User: My target is the toxin RelE from Bacillota, or possibly one domain of it, and my binder is a nanobody.

Target sequence: MKKYEIEFYEDKKGQSQIVDWIKELDSNPTKENKSTLKKLYYQMERLEYDGTFIGEPLVKQIEGKIWELRPIPNRVFFATLEDNQLILLHQFRKKSQKTPKREIEQAKRELVDWLERKKG

Starting nanobody: EVQLVESGGGLVQPGGSLRLSCAASGFIFGLNVMSWVRQAPGKGLEWIGRILLAGTTEYNPSLKSLVTISRDNSKNTLYLQMNSLRAEDTATYYCARNKKRTSGELDIWGQGTTVTVSS

Predicted complex (target, then binder):
């Protein structure tokens, strides 16, 4: 049975980097882009059923509530929230083995922004 | 414009099989949970089931043995395979988009395709 609800982060203008990324892939359906979408959708479905218990190599804890989902070569940062909620924050393409600090800091800002607007 | 267009309905004999298709446009199909619903003449809506992003399905228990839902995200197409059809399966079959990935609420509907099961 599905246990977790996935939401996409939207900024104050209602824009979602993840939705925009998916639209870009969908509008240019190369073999690579189709493969990326298939990985992403499979991993989102796994998250909806099992959350972070699916473990590596599909997910990795980065810092506190912030995790990464791994539709390789892309990464999607997400956060675990109360009431079995998961919020997908943003996507980036990982070009080296190290996760860029700027991406982690962006995910933290997105999480804070989301929590402030949803909690009031 | 957001559209769902069903096809593949028609007359079929009892015991027969039929596959319905639903073509989606105007939204990102792969991000949406999709549902099938039917309405027999003079009856209310009956939810058939839904399919998640990567292909996991959830069915109305009373119909589970009769139907299989599938999707092809690369073609923006949803399918309903029906087997061992009976007169009681005569209905208009609708493709619909779930409003949220975790909700049963449906926000976009197709026009429907009619299936008649008769000898």
């Amino acid at each position: 049975m599905k246990k977790y609800e996935i939401e996409f982060y939207e900024d104050k203008k209602g824009q979602s980097q993840i939705v925009d990324w998916i639209k870009e892939l969908d509008s240019n359906p190369t073999k690579e882009n189709k493969s990326t979408l298939k990985k992403l959708y499979y991993q989102m479905e796994r998250l909806e059923y099992d959350g972070t218990f699916i473990g590596e190599p599909l997910v990795k804890q980065i810092e506190g509530k912030i995790w990464e989902l791994r539709p390789i070569p892309n990464r999607v940062f997400f956060a675990t929230l109360e009431d079995n909620q998961l919020i997908l924050l943003h996507q980036f393409r990982k070009k080296s083995q190290k996760t860029p600090k700027r991406e982690i800091e962006q995910a933290k800002r997105e999480l804070v922004d989301w929590l402030e607007r949803k909690k009031g | 414009e957001v559209q769902l267009v069903e096809s593949g309905g028609g007359l079929v004999q009892p015991g027969g099989s039929l596959r319905l298709s639903c073509a989606a446009s105007g939204f990102i199909f792969g991000l949406n949970v999709m549902s099938w619903v039917r309405q027999a003449p003079g009856k209310g809506l009956e939810w058939i089931g839904r399919i998640l992003l990567a292909g996991t399905t959830e069915y109305n228990p009373s119909l589970k043995s009769l139907v299989t839902i599938s999707r092809d995200n690369s073609k923006n197409t949803l399918y309903l395979q029906m087997n061992s059809l009976r007169a009681e399966d005569t209905a208009t079959y609708y493709c619909a988009r779930n409003k949220k990935r975790t909700s049963g609420e449906l926000d976009i509907w197709g026009q429907g395709t009619t299936v008649t099961v008769s000898s």

Where is the site?

Expert: Numbering sequentially along each chain, it spans the target's N-terminal loop and strand, from K2 to F8, and helical surfaces that include I22, K23, Y41, Y42, M44, E45, E48 and Y49. The structures and binding effects are all computed rather than measured, so they may be mistaken.

User: I'm tempted to drop L52I from the panel. Would I miss a better binder?

Expert: No, predicted binding is about the same, so the starting design stays. In CDR2, leucine rests against target K2, E45 and Y49, while isoleucine keeps only E45. The lost contacts seem to matter little.

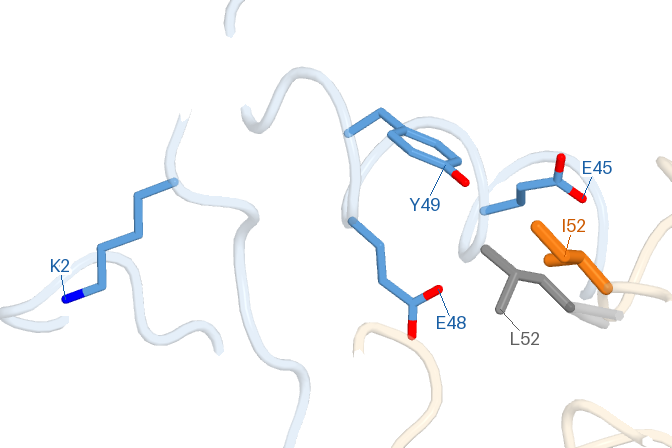
L52I is shown with the old side chain in gray, the new in orange, and target K2, E45, E48 and Y49 in blue. Dashes in these pictures mark polar contacts in a single prediction; the text goes by what most predictions agree on, which may be fewer bonds.

User: Would you keep the V33D variant or drop it?

Expert: Keep it; predicted binding improves greatly, making it the best design so far. The CDR1 valine has no stable contact, whereas aspartate forms a salt bridge with target K2. That pairing apparently outweighs having the target's negative E48 nearby.

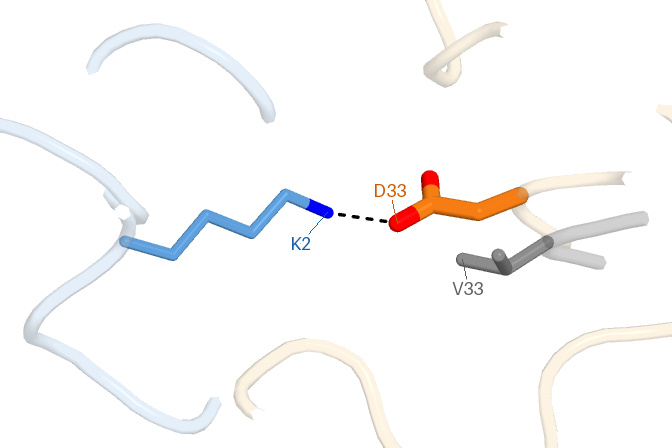
V33D is shown with target K2.

User: With V33D carried forward, what's the binding outcome of T56S?

Expert: No meaningful shift is predicted, so threonine stays. Both CDR2 side chains carry a hydroxyl and hydrogen-bond to target E45, suggesting that threonine's methyl adds little.

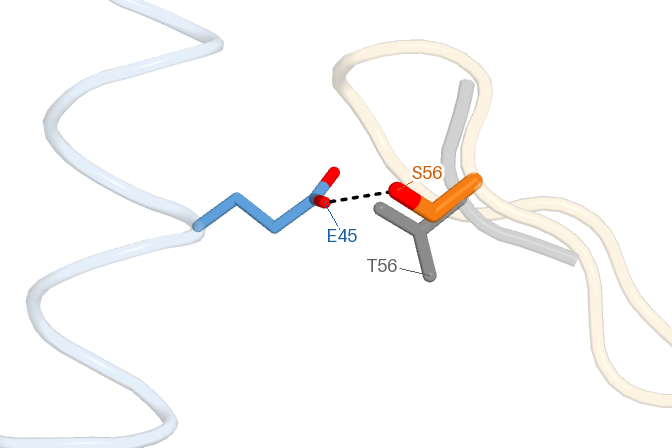
T56S is shown with target E45.

User: Would dropping T102F mean missing a better binder?

Expert: No, it is expected to bind about as well, so T102 stays. Both residues lie along target K2, Y4 and E5 from CDR3, but phenylalanine gives up threonine's hydrogen bonding to E5. Its larger surface may compensate.

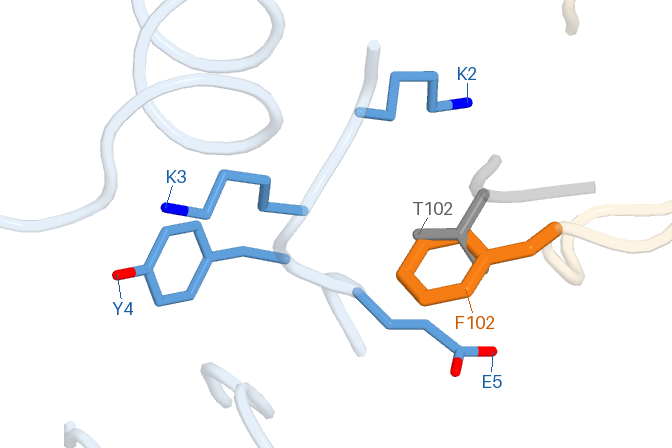
T102F is shown with target K2, K3, Y4 and E5.

User: Should I keep L52N or drop it?

Expert: Drop it; predicted binding suffers badly. Leucine touches target K2, E45 and Y49, but with asparagine the nanobody has no reliable placement. A polar amide may be costly to bury here, though there are no new contacts to confirm that.

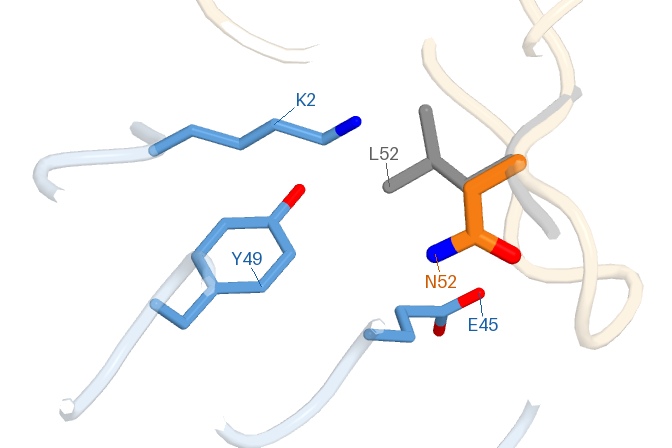
L52N is overlaid on the earlier design's pose, with target K2, E45 and Y49.

User: What's the outcome of I28Y/G30Y?

Expert: A large predicted reduction. In CDR1, I28 sits against target I22 and K23, and G30 grazes target Y41. With both tyrosines, the binding position becomes uncertain. Crowding is plausible, but neither edit can be blamed separately.

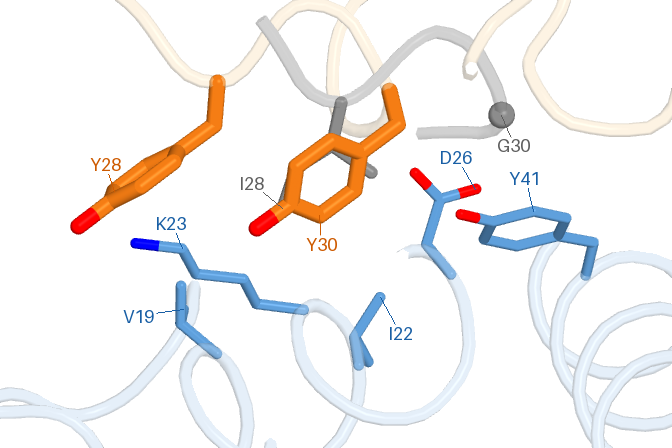
I28Y/G30Y is shown with target I22, K23 and Y41.

User: I'm tempted to drop L52W/L53F. Would I lose a better binder?

Expert: No, drop it; modelled binding declines sharply. Binder L52 meets target K2, E45 and Y49, and binder L53 meets M44. The variant yields no dependable complex, perhaps because these adjacent rings are too bulky together.

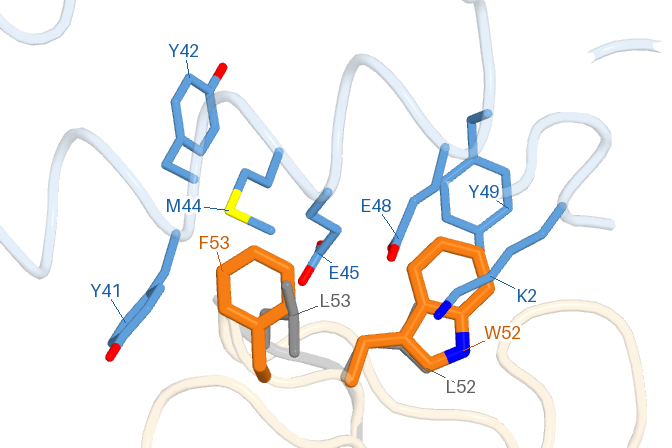
L52W/L53F is overlaid on the earlier design's pose, with target K2, M44, E45 and Y49.

User: Would you keep D33E/K100D?

Expert: Drop it; predicted binding suffers. Glutamate preserves the salt bridge to target K2 and remains near E48. In CDR3, K100 brushes target E5, while aspartate makes no lasting contact. Binder R101 also lets go of E5, and binder L53 of target M44. Extra negative charge near E5 may hurt, but the two edits' effects can't be separated.

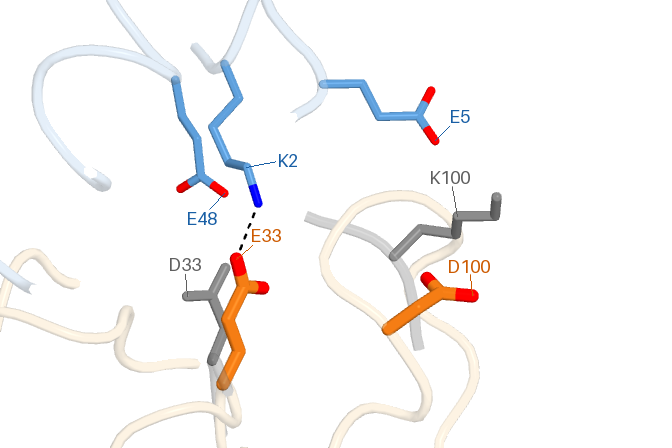
D33E/K100D is shown with target K2, E5 and E48.

User: What does G30V/L52Y do to binding?

Expert: A large reduction is predicted. Binder G30 lies at the edge of target Y41, and binder L52 against K2, E45 and Y49. Enlarging both leaves no trustworthy binding geometry, and either edit could be responsible.

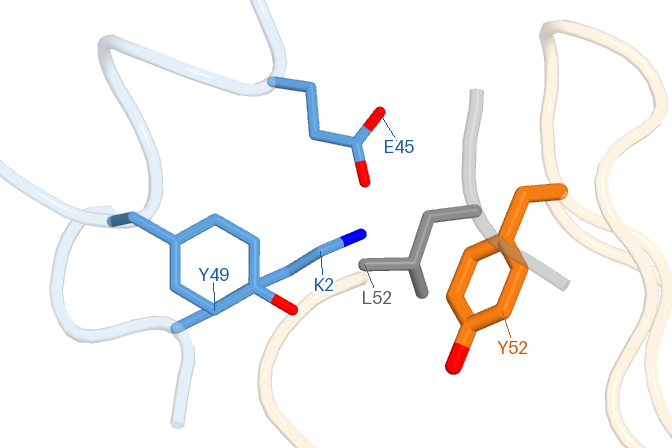
L52Y is shown with target K2, E45 and Y49.

User: If I drop L53V/A54V, do I miss a better binder?

Expert: No, expected binding falls steeply. Binder L53 leans on target M44, while binder A54 touches Y42 and E45 and hydrogen-bonds to E45 through its backbone. The variant can't be placed confidently. Valines branch close to the backbone and may distort this CDR2 turn.

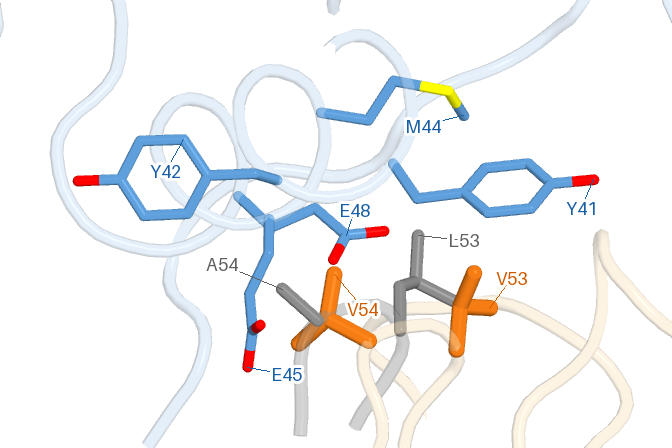
L53V/A54V is shown with target Y41, Y42, M44 and E45.

User: Would you keep the L52F/A54G variant or drop it?

Expert: Keep it; predicted binding improves, and both edits join V33D in the best design so far. Phenylalanine retains target K2 and E45 but loses Y49. Glycine gives up alanine's packing against target Y42 and E45 while keeping the backbone hydrogen bond. Binder L53 now touches E45, and the backbone of binder G55 bonds to it, suggesting that the loop fits more closely around this glutamate.

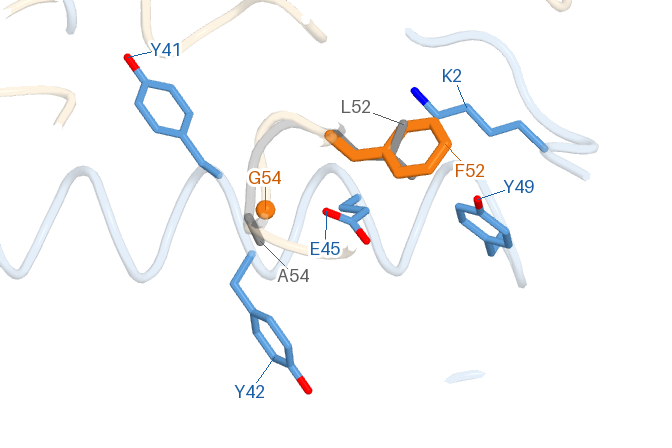
L52F/A54G is shown with target K2, Y42, E45 and Y49.

User: From that design, what's the outcome of G54A?

Expert: A predicted reduction, so glycine stays. Alanine regains its packing against target Y42 and E45. Binder L53 gains a backbone bond to E45 but stops nestling against Y41 and E45. This reversal isolates a benefit from G54, which probably lets its neighbor settle better.

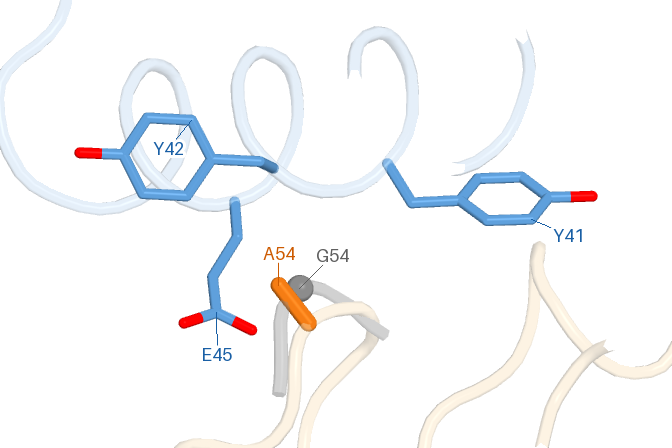
G54A is shown with target Y41, Y42 and E45.

User: I'm tempted to leave out T56N. Would that cost me a better binder?

Expert: No, computed binding declines greatly. Threonine's hydrogen bond to target E45 gives way to asparagine resting on Y49, and binder L53 loses target Y41. A bond from position 56 to E45 appears important.

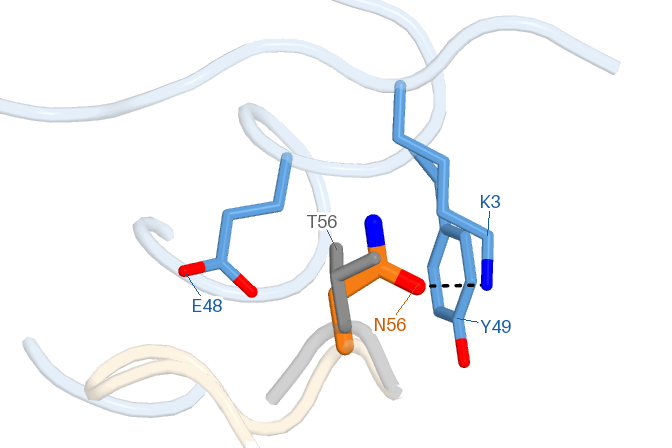
T56N is shown with the old binder overlaid on the new pose, beside target K3, E48 and Y49.

User: Keep or drop L53H?

Expert: Drop it; predicted binding weakens. Leucine fits against target Y41, M44 and E45. Histidine touches M44, E45 and E48, and hydrogen-bonds to E48 and the backbone of Y41. Those bonds may not repay the cost of burying a polar ring on a partly hydrophobic patch.

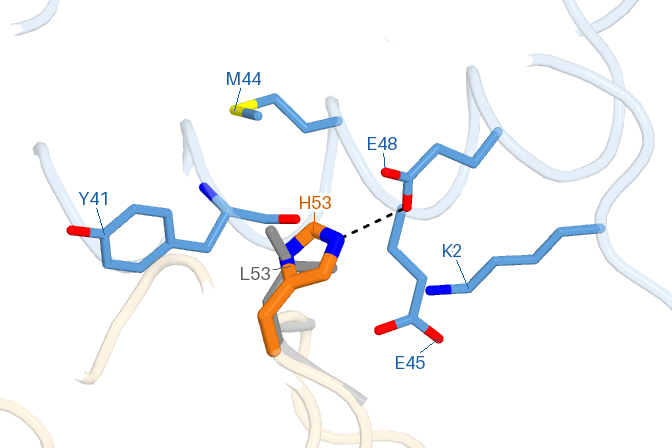
L53H is shown with target Y41, M44, E45 and E48.

User: What's the binding outcome of G30V alone?

Expert: A large predicted reduction. Glycine only skims target Y41, yet valine leaves the nanobody without a reliable position. The loop probably needs glycine's small size or backbone freedom, which also fits both earlier variants that replaced G30.

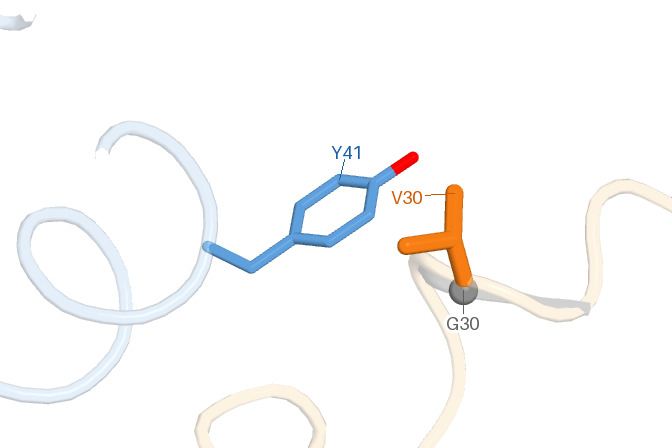
G30V is overlaid on the earlier design's pose, with target Y41.

User: Would I miss a better binder by dropping L53T?

Expert: No, modelled binding is far weaker. Of leucine's contacts with target Y41, M44 and E45, threonine keeps only Y41, and binder L31 loses M44 too. Threonine seems too short and polar to fill this space.

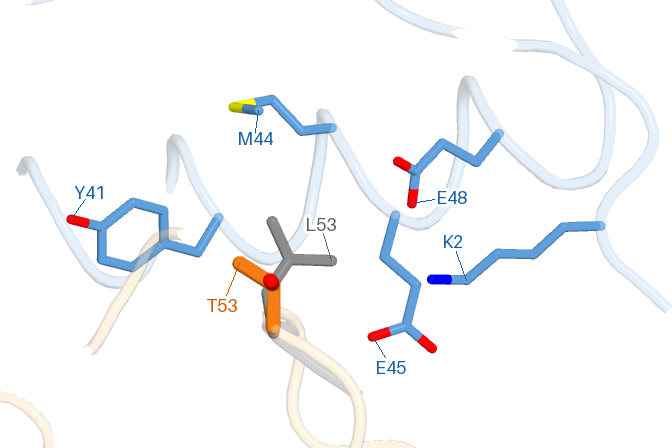
L53T is shown with target Y41, M44 and E45.

User: Would you keep the F52G variant or drop it?

Expert: Keep it; predicted binding improves, making it the best design so far. Phenylalanine presses on target K2 and E45, which glycine hardly reaches. However, the backbones of binder L53 and T56 now hydrogen-bond to E45, while G55's bond and L53's packing there disappear. Removing the ring may let the loop rearrange favorably around E45.

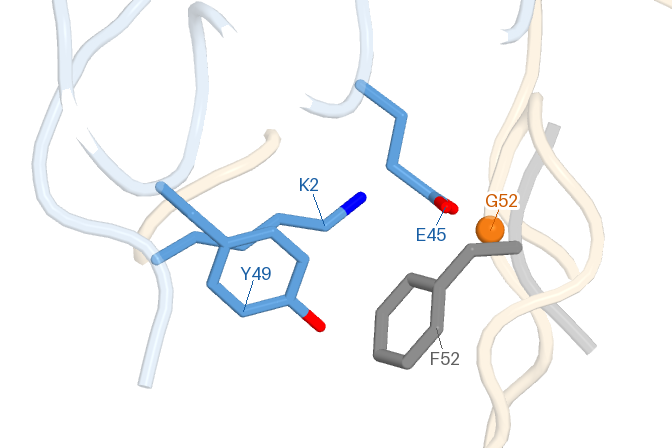
F52G is shown with target K2, E45 and Y49.

User: With G52 in place, what's the outcome of T56N?

Expert: No meaningful shift is predicted, so threonine stays. Asparagine loses the side-chain bond to target E45 but keeps the backbone bond and the contact with Y49. Both it and binder E58 gain hydrogen bonds to Y49. The backbone's hold on E45 may explain why this edit is now tolerated.

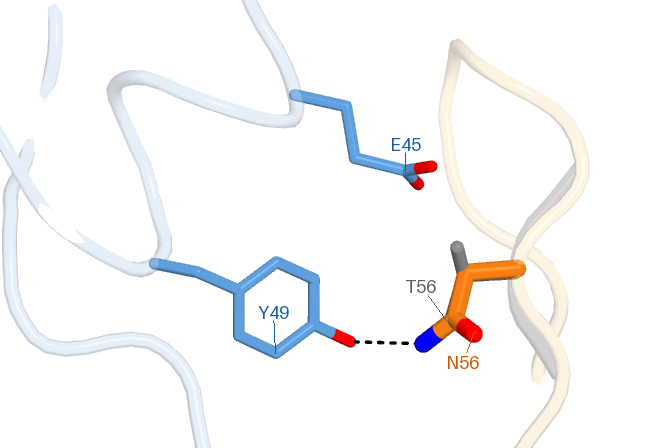
T56N is shown with target E45 and Y49.

User: Which design comes out best overall?

Expert: The one carrying V33D/L52G/A54G, which is predicted to bind far better than the start, with a confidently modelled interface.

Its sequence is: EVQLVESGGGLVQPGGSLRLSCAASGFIFGLNDMSWVRQAPGKGLEWIGRIGLGGTTEYNPSLKSLVTISRDNSKNTLYLQMNSLRAEDTATYYCARNKKRTSGELDIWGQGTTVTVSS

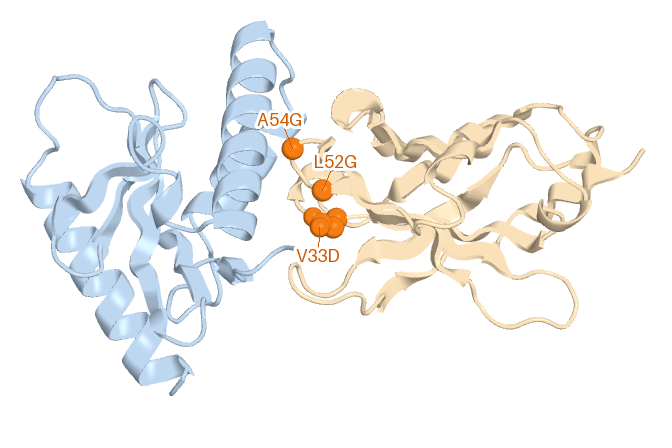
The final complex shows the target in pale blue and the binder in pale orange, with side chains that differ from the start as orange spheres.

User: So what does this target want from a binder?

Expert: The predictions favor aspartate at binder position 33 to pair with target K2, and a CDR2 whose backbone bonds to target E45, with glycines at 52 and 54. They favor leucine at 53 against target Y41 and M44. Position 56 suits a small hydroxyl side chain, with asparagine tolerated alongside G52 but not F52.

Binder I28 and L31 supply hydrophobic contact around target F8, I22 and Y41, although no variant isolates their contribution. Binder R101 and T102 hold the target's N-terminal segment, with R101 also forming a salt bridge to E48 and position 102 accepting phenylalanine.

The predictions argue against replacing G30, putting asparagine at 52 or polar residues at 53, and pairing large rings at 52 and 53 or valines at 53 and 54. Around target E45, they favor room for the binder's backbone over extra side-chain bulk.